The target was a bacterial acyl carrier protein: MTTLSRDQVREMMGEVLAAQGKELPANDDAQLSEIGFRSLDFSELALRVEDELDTELNFDAPGLRSIETVGDVLTFIDQLQQAS

The starting binder was a nanobody, numbered sequentially along its chain: QVQLVESGGGPVEAGGSLRLSCAASGRTYSYIALAWFRQAPGKEREFLSVLKRILGTTSIADSVKGRFTMSRDPAKITVYLQMNGLKPEDTAVYYCAALRVSRGREPGSTEDYDDWGQGTQVTVSS

Structure prediction before any mutation:
């Protein structure tokens, strides 16, 4: 029953950006395109989440294509953890 | 890069205990877990334990379960390996290593660890 909280996933998201010298704003409405969080960064986050949980998550899920903001990423990851 | 420095090794009598430390510094956001390995003379590196950085969960190799325990300090910059009931076969160089991403591979795969300490010698006399 181990899961990552929204704040823990946000911290991991910020670390993925920090590795590139980029910052994660506090506002969850921030647009991913404007902060430079791209598909490769999402893939890195997904791998870190799966490694932390010691489990695979099904990223072939509804809503993946509608992700535009920081909050959308966090909500998507939370939903994946609840479905597994 | 993450710099890892092990300490706490040394000679100890069989049945004794030691506590090893691994201090991490540098780009500590670049790893997701810290692990302990050991290498006895003439043998391959053997996985002992891993601690995940965010959740703090640990996994211990069956060969040392019940005798070795991995933990970290409250500041999360130092991890420890508490070794109890030491035996001559525990004699080895003990290494700390940092895992960046392993994507479902077994935690004992040395290929997944990007940064290693120089090791600390543990010698258990009978």
């Amino acid at each position: 029953m181990t899961t990552l909280s929204r704040d823990q996933v946000r911290e991991m998201m910020g670390e993925v950006l920090a590795a590139q010298g980029k910052e994660l704003p506090a506002n969850d409405d921030a647009q991913l395109s404007e902060i430079g969080f791209r598909s490769l960064d999402f893939s890195e986050l997904a791998l870190r989440v799966e490694d932390e949980l010691d489990t695979e998550l099904n990223f072939d899920a509804p809503g993946l294509r509608s992700i535009e903001t920081v909050g959308d990423v966090l909500t998507f990851i939370d939903q994946l953890q609840q479905a597994s | 890069q993450v710099q890892l420095v092990e300490s706490g090794g040394g000679p100890v009598e069989a049945g004794g205990s030691l506590r090893l430390s691994c201090a991490a510094s540098g780009r500590t956001y670049s790893y997701i877990a810290l692990a302990w390995f050991r290498q006895a003379p003439g043998k391959e590196r053997e996985f002992l334990s891993v601690l995940k950085r965010i959740l703090g969960t640990t996994s211990i190799a069956d060969s040392v379960k019940g005798r070795f325990t991995m933990s970290r300090d409250p500041a999360k910059i130092t991890v420890y390996l508490q070794m109890n009931g030491l035996k001559p076969e525990d004699t080895a160089v003990y290494y700390c290593a940092a895992l960046r991403v392993s994507r479902g591979r077994e935690p004992g795969s040395t290929e997944d660890y990007d940064d290693w300490g120089q090791g600390t010698q543990v010698t258990v006399s009978s």

Nothing was tested at the bench, and every structure and effect on binding described here is a model's prediction.

The first variant, carrying K52->F in the binder's CDR2, was expected to bind less avidly than the starting design, which therefore remained the baseline. K52 had formed a salt bridge with target D54 and a hydrogen bond to the backbone of target D51, near where a helix gives way to a loop. Phenylalanine can supply neither interaction, and the variant could not be placed reliably on the target. The loss of a positive charge beside this acidic patch was the likely cause.

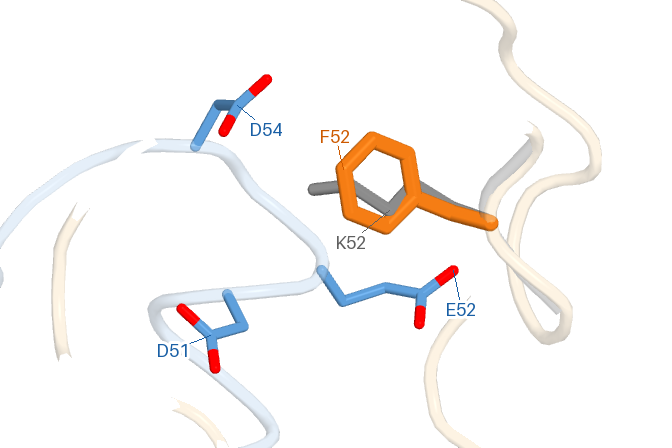
K52->F is laid onto the baseline pose near target D51, E52 and D54, with the old side chain gray, the new one orange and target residues blue. Dashes in these pictures mark polar contacts in a single prediction; the text goes by what most predictions agree on, which may be fewer bonds.

The variant combining L55->Y in CDR2 with S102->R in CDR3 was judged worse in predicted binding, and was dropped. Binder L55 had rested against target T2, L4 and E52, with a backbone hydrogen bond to E52, while binder S102 had been hydrogen-bonded to target D51. No dependable arrangement emerged for the new residues. Both were larger than the ones they replaced, so either could have crowded a close fit.

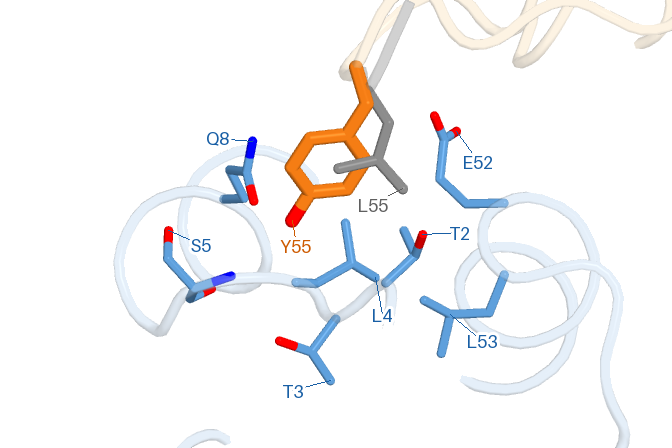
L55->Y is overlaid on the baseline pose near target T2, L4, Q8 and E52.

Following G56->N in CDR2 together with S102->R, the complex showed impaired binding in the prediction, and the baseline stood. Binder G56 had only grazed target E52, and the variant's position on the target was uncertain. Arginine might seem a natural partner for target D51, but it had now appeared in two unfavorable variants. This suggested a shortage of room at binder position 102, although the edit was never tried alone.

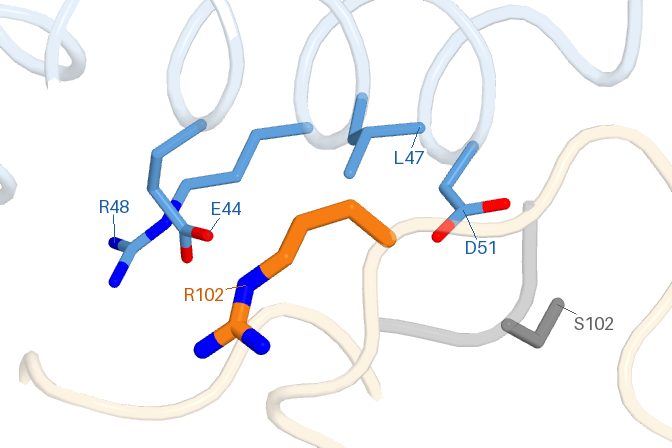
S102->R is superimposed on the baseline pose beside target E44, L47, R48 and D51.

With I54->V in CDR2, predicted binding was essentially untouched, and the edit was not adopted. Binder I54 had lain against target Q8, M12 and E52 and made a backbone hydrogen bond to E52. The shorter valine kept no consistent contact, the binder shifted, and binder Y29 lost its backbone hydrogen bond to target R48. The contacts did not explain why these losses cost so little.

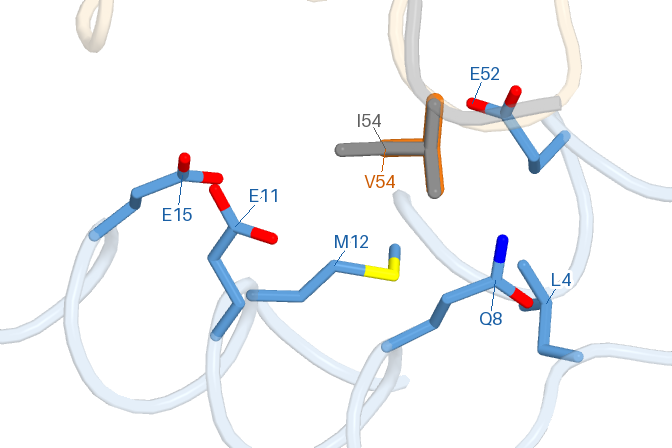
I54->V is shown among target L4, Q8, M12 and E52.

The variant with Y29->D in CDR1 and R103->F in CDR3 was expected to hold the target less tightly than the baseline, and was set aside. Binder Y29 had covered E15, A18 and A19 on a target helix, whereas binder R103 had no regular partner. The new complex was too uncertain to interpret. Aspartate would remove an aromatic surface and bring negative charge near target E15, and both edits made the binder less positive toward an acidic site, so their effects could not be separated.

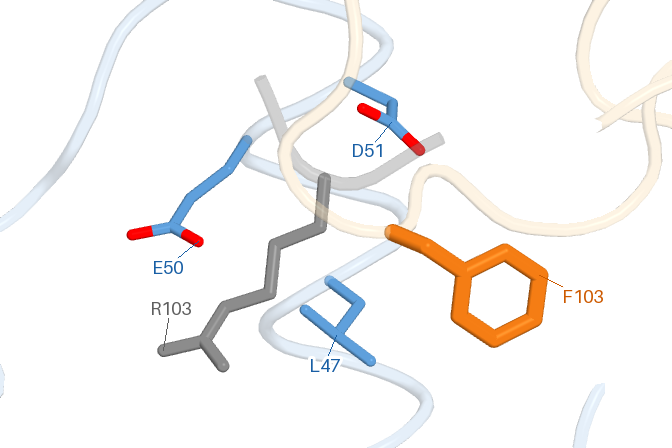
R103->F is laid onto the baseline pose near target L47, E50 and D51.

The E106->R variant, altered in CDR3, was judged better in predicted binding and became the baseline. Neither glutamate nor arginine made lasting contact with the target, and the backbone hydrogen bond from binder Y29 to target R48 was lost, so direct contacts did not account for the gain. Longer-range electrostatics may have contributed, since exchanging a negative charge for a positive one should suit a surface rich in carboxylates.

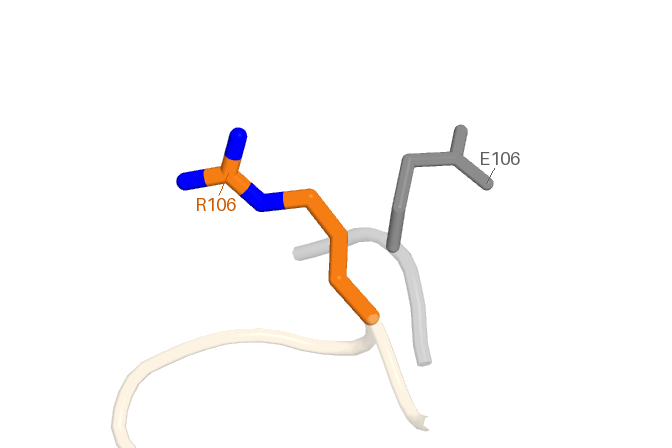
E106->R is shown with no target residue near enough to be drawn.

After K52->L and R53->K in CDR2, modelled binding was impaired, and neither edit was carried forward from this variant. In the baseline, binder K52 engaged target D51 and D54, and binder R53 formed salt bridges with target E11 and E15 while lying near the like charge of target R48. The variant found no convincing placement. Lysine preserved the charge at position 53, but leucine removed it at 52, making the latter the stronger suspect in light of K52->F.

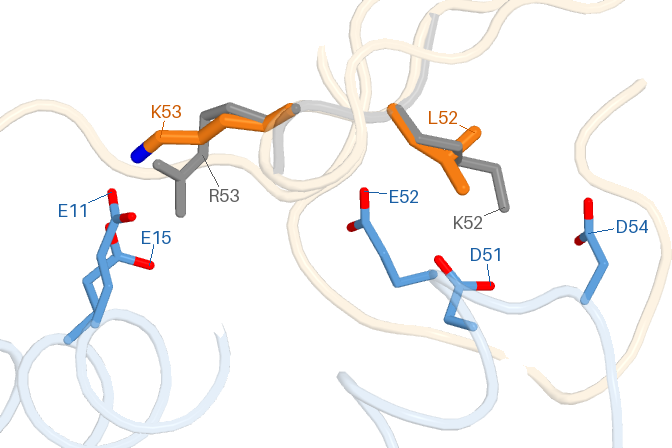
K52->L and R53->K are overlaid on the baseline pose with target E11, E15, D51, E52 and D54.

Making I54->Y and L55->Y together was predicted to compromise binding severely, so the baseline was kept. These aliphatic CDR2 residues had between them fitted against target T2, L4, Q8, M12 and E52, and the backbone of each was hydrogen-bonded to E52. No trustworthy contacts could be assigned to the tyrosines. Their broad rings and polar hydroxyls plausibly suited this patch less well than compact, branched hydrocarbons did.

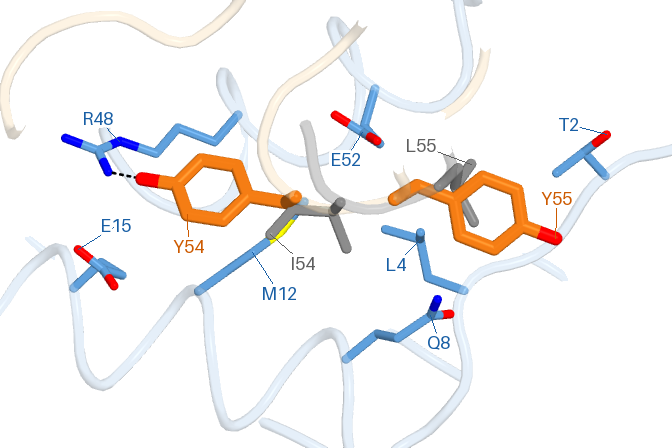
I54->Y and L55->Y are shown beside target T2, L4, Q8, M12 and E52.

The G56->V variant was expected to bind far less avidly than the baseline, and was discarded. Binder G56 had merely brushed target E52, yet with valine the binding mode became uncertain, an effect that so slight a contact did not explain. Glycine can adopt backbone angles that a beta-branched residue resists, so the edit may have distorted the CDR2 turn that presented I54 and L55.

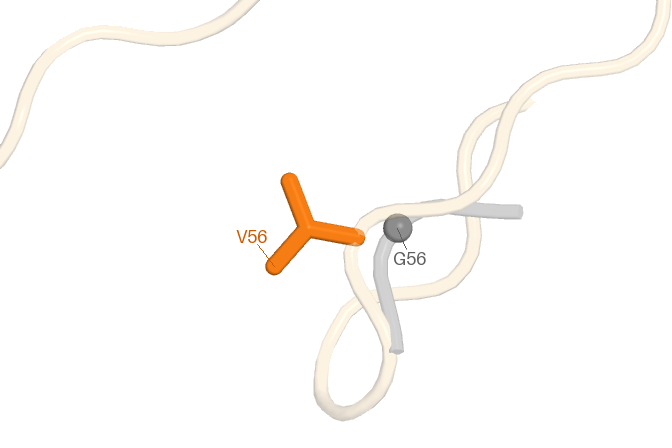
G56->V is shown with no target residue within drawing range.

When Y29->H in CDR1 was combined with G104->H in CDR3, predicted binding was judged about equivalent, and the baseline did not change. Binder Y29 had leaned on target E15 and A19, while the smaller histidine only skimmed target E11 and E15. At binder position 104, a marginal contact with target D51 disappeared. Close packing by tyrosine thus seemed dispensable here, unless the second edit compensated for its loss.

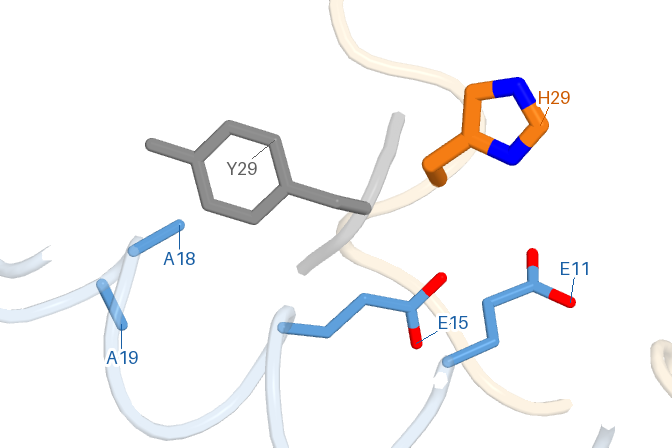
Y29->H is shown near target E11, E15, A18 and A19.

Following I32->Y in CDR1 and T57->S in CDR2, computed binding was greatly impaired, and the pair was rejected. Binder I32 had sat against target R48 and D51, whereas binder T57 had scarcely reached target T2. The variant had no well-defined position on the target. Crowding of the target helix by tyrosine was a reasonable explanation, though a contribution from serine could not be excluded.

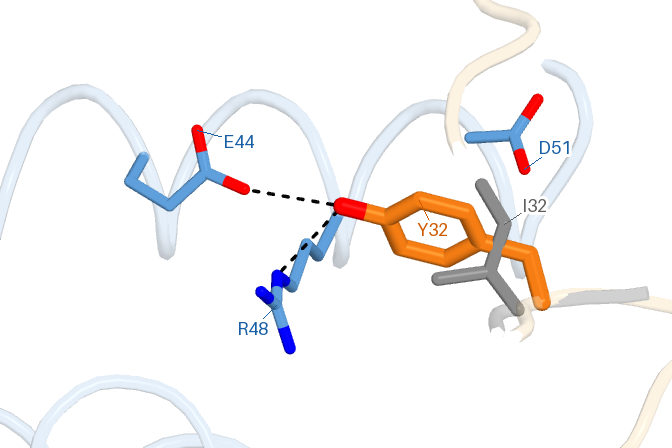
I32->Y is shown facing target E44, R48 and D51.

Introducing I32->T in CDR1 with S102->G in CDR3 was predicted to improve binding greatly, and this variant became the baseline. Threonine stayed against target D51 but gave up the contact with target R48. Binder S102 had by now been only lightly in touch with D51, and glycine made a backbone hydrogen bond to it. Elsewhere, binder Y29 regained its backbone hydrogen bond to target R48, binder I54 gained one to target Q8, and binder V101 met target R48. Smaller side chains apparently let the loops settle closer to the target, although the benefit could be assigned only to the pair.

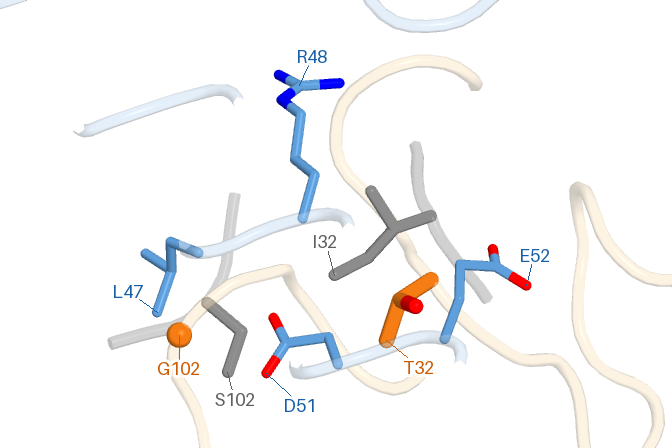
I32->T and S102->G are shown with target L47, R48, D51 and E52.

The variant bearing Y29->N and L55->D was expected to bind much more weakly than this baseline, and was not retained. Binder Y29 had contacted target E15 and R48, and binder L55 had nestled against target T2, L4 and E52. Their replacements could not be located with confidence. Asparagine removed the ring, while aspartate put a carboxylate where it would probably be poorly solvated beside L4 and repelled by E52.

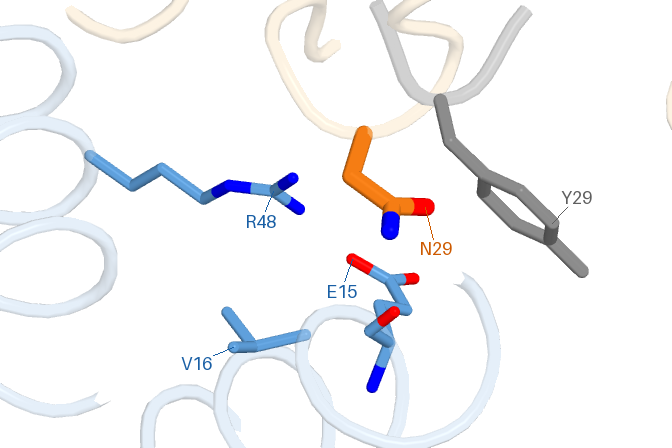
Y29->N is shown near target E15, V16 and R48.

The variant with I54->L and G102->M was judged far worse in predicted binding, leaving the baseline in place. Binder I54 had fitted among target L4, Q8, M12 and E52, and the backbone of binder G102 had bonded to target D51. No reliable complex was obtained. Leucine branches differently from isoleucine and may have fitted poorly, while methionine restored bulk at position 102, echoing the unfavorable variants with arginine there.

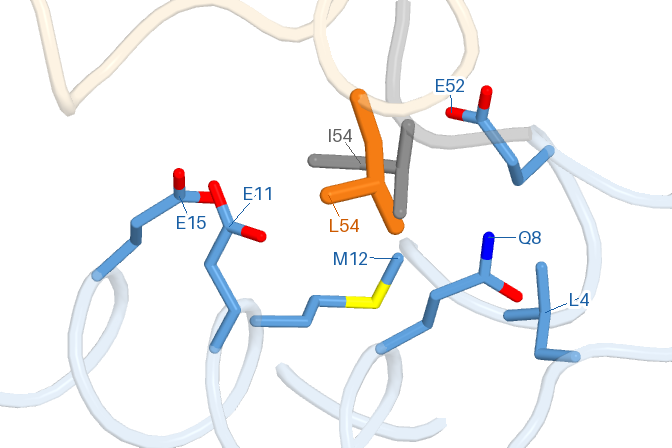
I54->L is shown among target L4, Q8, M12 and E52.

After A33->G in CDR1 and D112->A in CDR3, the modelled complex showed improved binding, and both edits entered the baseline. Neither position held a steady contact before or after. However, binder T32 and the backbones of binder R103 and G104 gained hydrogen bonds to target D51, while binder I54 lost its bond to target Q8 and binder V101 left target L47. Glycine may have allowed the loops to close around D51, and removing an aspartate may have eased repulsion from the acidic target.

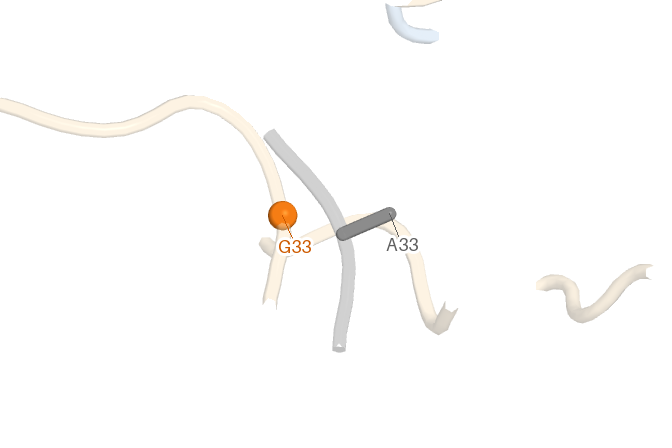
A33->G is shown with no target residue close enough to appear.

Making R53->K in CDR2 together with P107->S in CDR3 was predicted to improve binding, and the baseline took up both edits. Lysine kept the salt bridge with target E15 and remained near target R48, but a backbone hydrogen bond to target E52 was lost. Binder position 107 had no persistent contact in either form. Binder T32 gained packing against target R48, as did binder K52 against target E52, and binder I54 recovered its bond to target Q8. Either edit could have prompted this adjustment, but the tolerance of K53 supported the earlier suspicion of K52->L.

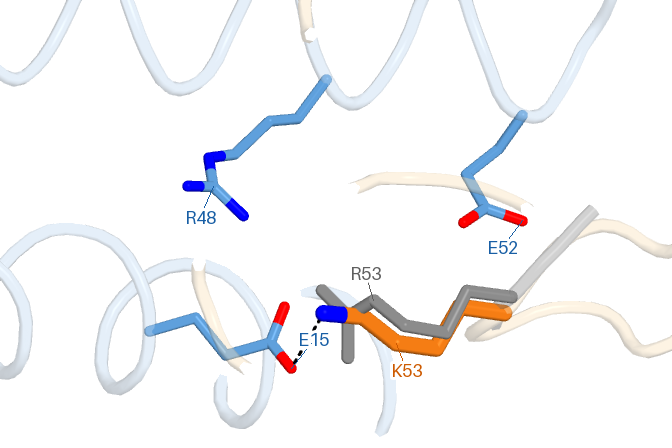
R53->K is shown with target E15, R48 and E52.

The variant with Y29->W in CDR1 and T57->P in CDR2 was expected to bind less avidly than the baseline, and was not kept. Tryptophan reproduced the contacts of tyrosine with target E15, A18, A19 and R48, while proline lost faint contacts with target T2 and E52. Binder K53 moved clear of R48 and gained contacts with E15 and E52, but binder I54 lost its hydrogen bond to target Q8. These mixed changes did not clearly explain the result, though proline may have strained CDR2.

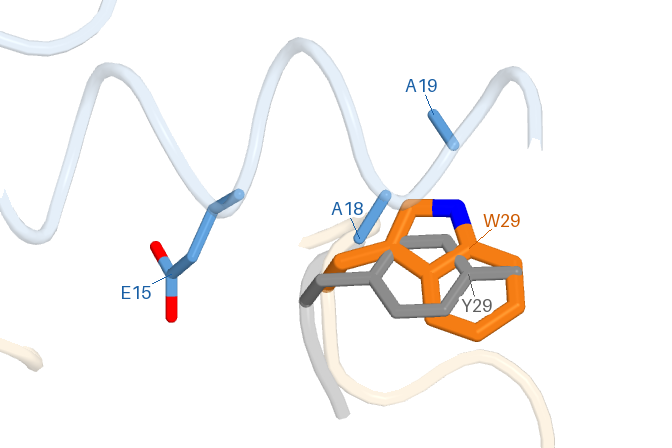
Y29->W is shown against target E15, A18 and A19.

The best design overall carried I32->T, A33->G, R53->K, S102->G, E106->R, P107->S and D112->A. Its interface was modelled with confidence, and it was predicted to bind far better than the starting nanobody.

Its sequence was: QVQLVESGGGPVEAGGSLRLSCAASGRTYSYTGLAWFRQAPGKEREFLSVLKKILGTTSIADSVKGRFTMSRDPAKITVYLQMNGLKPEDTAVYYCAALRVGRGRRSGSTEAYDDWGQGTQVTVSS

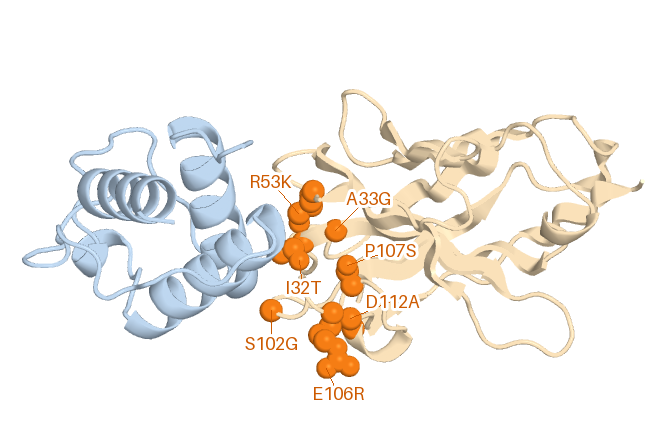
The whole final complex is shown with the target pale blue, the binder pale orange and the side chains that differ from the start as orange spheres.

The predictions favored a binder that met this acidic, largely helical surface with positive charge, compact hydrophobic groups and closely approaching backbone. In CDR2, that meant lysine at 52 for target D51 and D54, a positive residue at 53 for target E15, and isoleucine and leucine at 54 and 55 for the patch around target L4, M12 and E52. Valine was tolerated at 54, and glycine was preferred at 56. In CDR1, a ring at 29 suited the helix bearing target E15, with tyrosine retained and histidine tolerated in a paired edit.

Around target D51, the predictions favored small residues, with threonine at binder position 32 and glycine at 102, in a design whose backbone from 102 to 104 was hydrogen-bonded to that aspartate. Binder V101 against target R48 and a salt bridge from binder R105 to target E56 completed the interface, though neither position was varied. Removing acidic residues outside the contact surface also accompanied predicted gains. The changes to avoid were loss of the charge at 52 and valine at 56 and, on the weaker evidence of paired edits, bulk at 32 or 102, tyrosine at 54 or 55, aspartate at 55, small polar residues at 29 and proline at 57.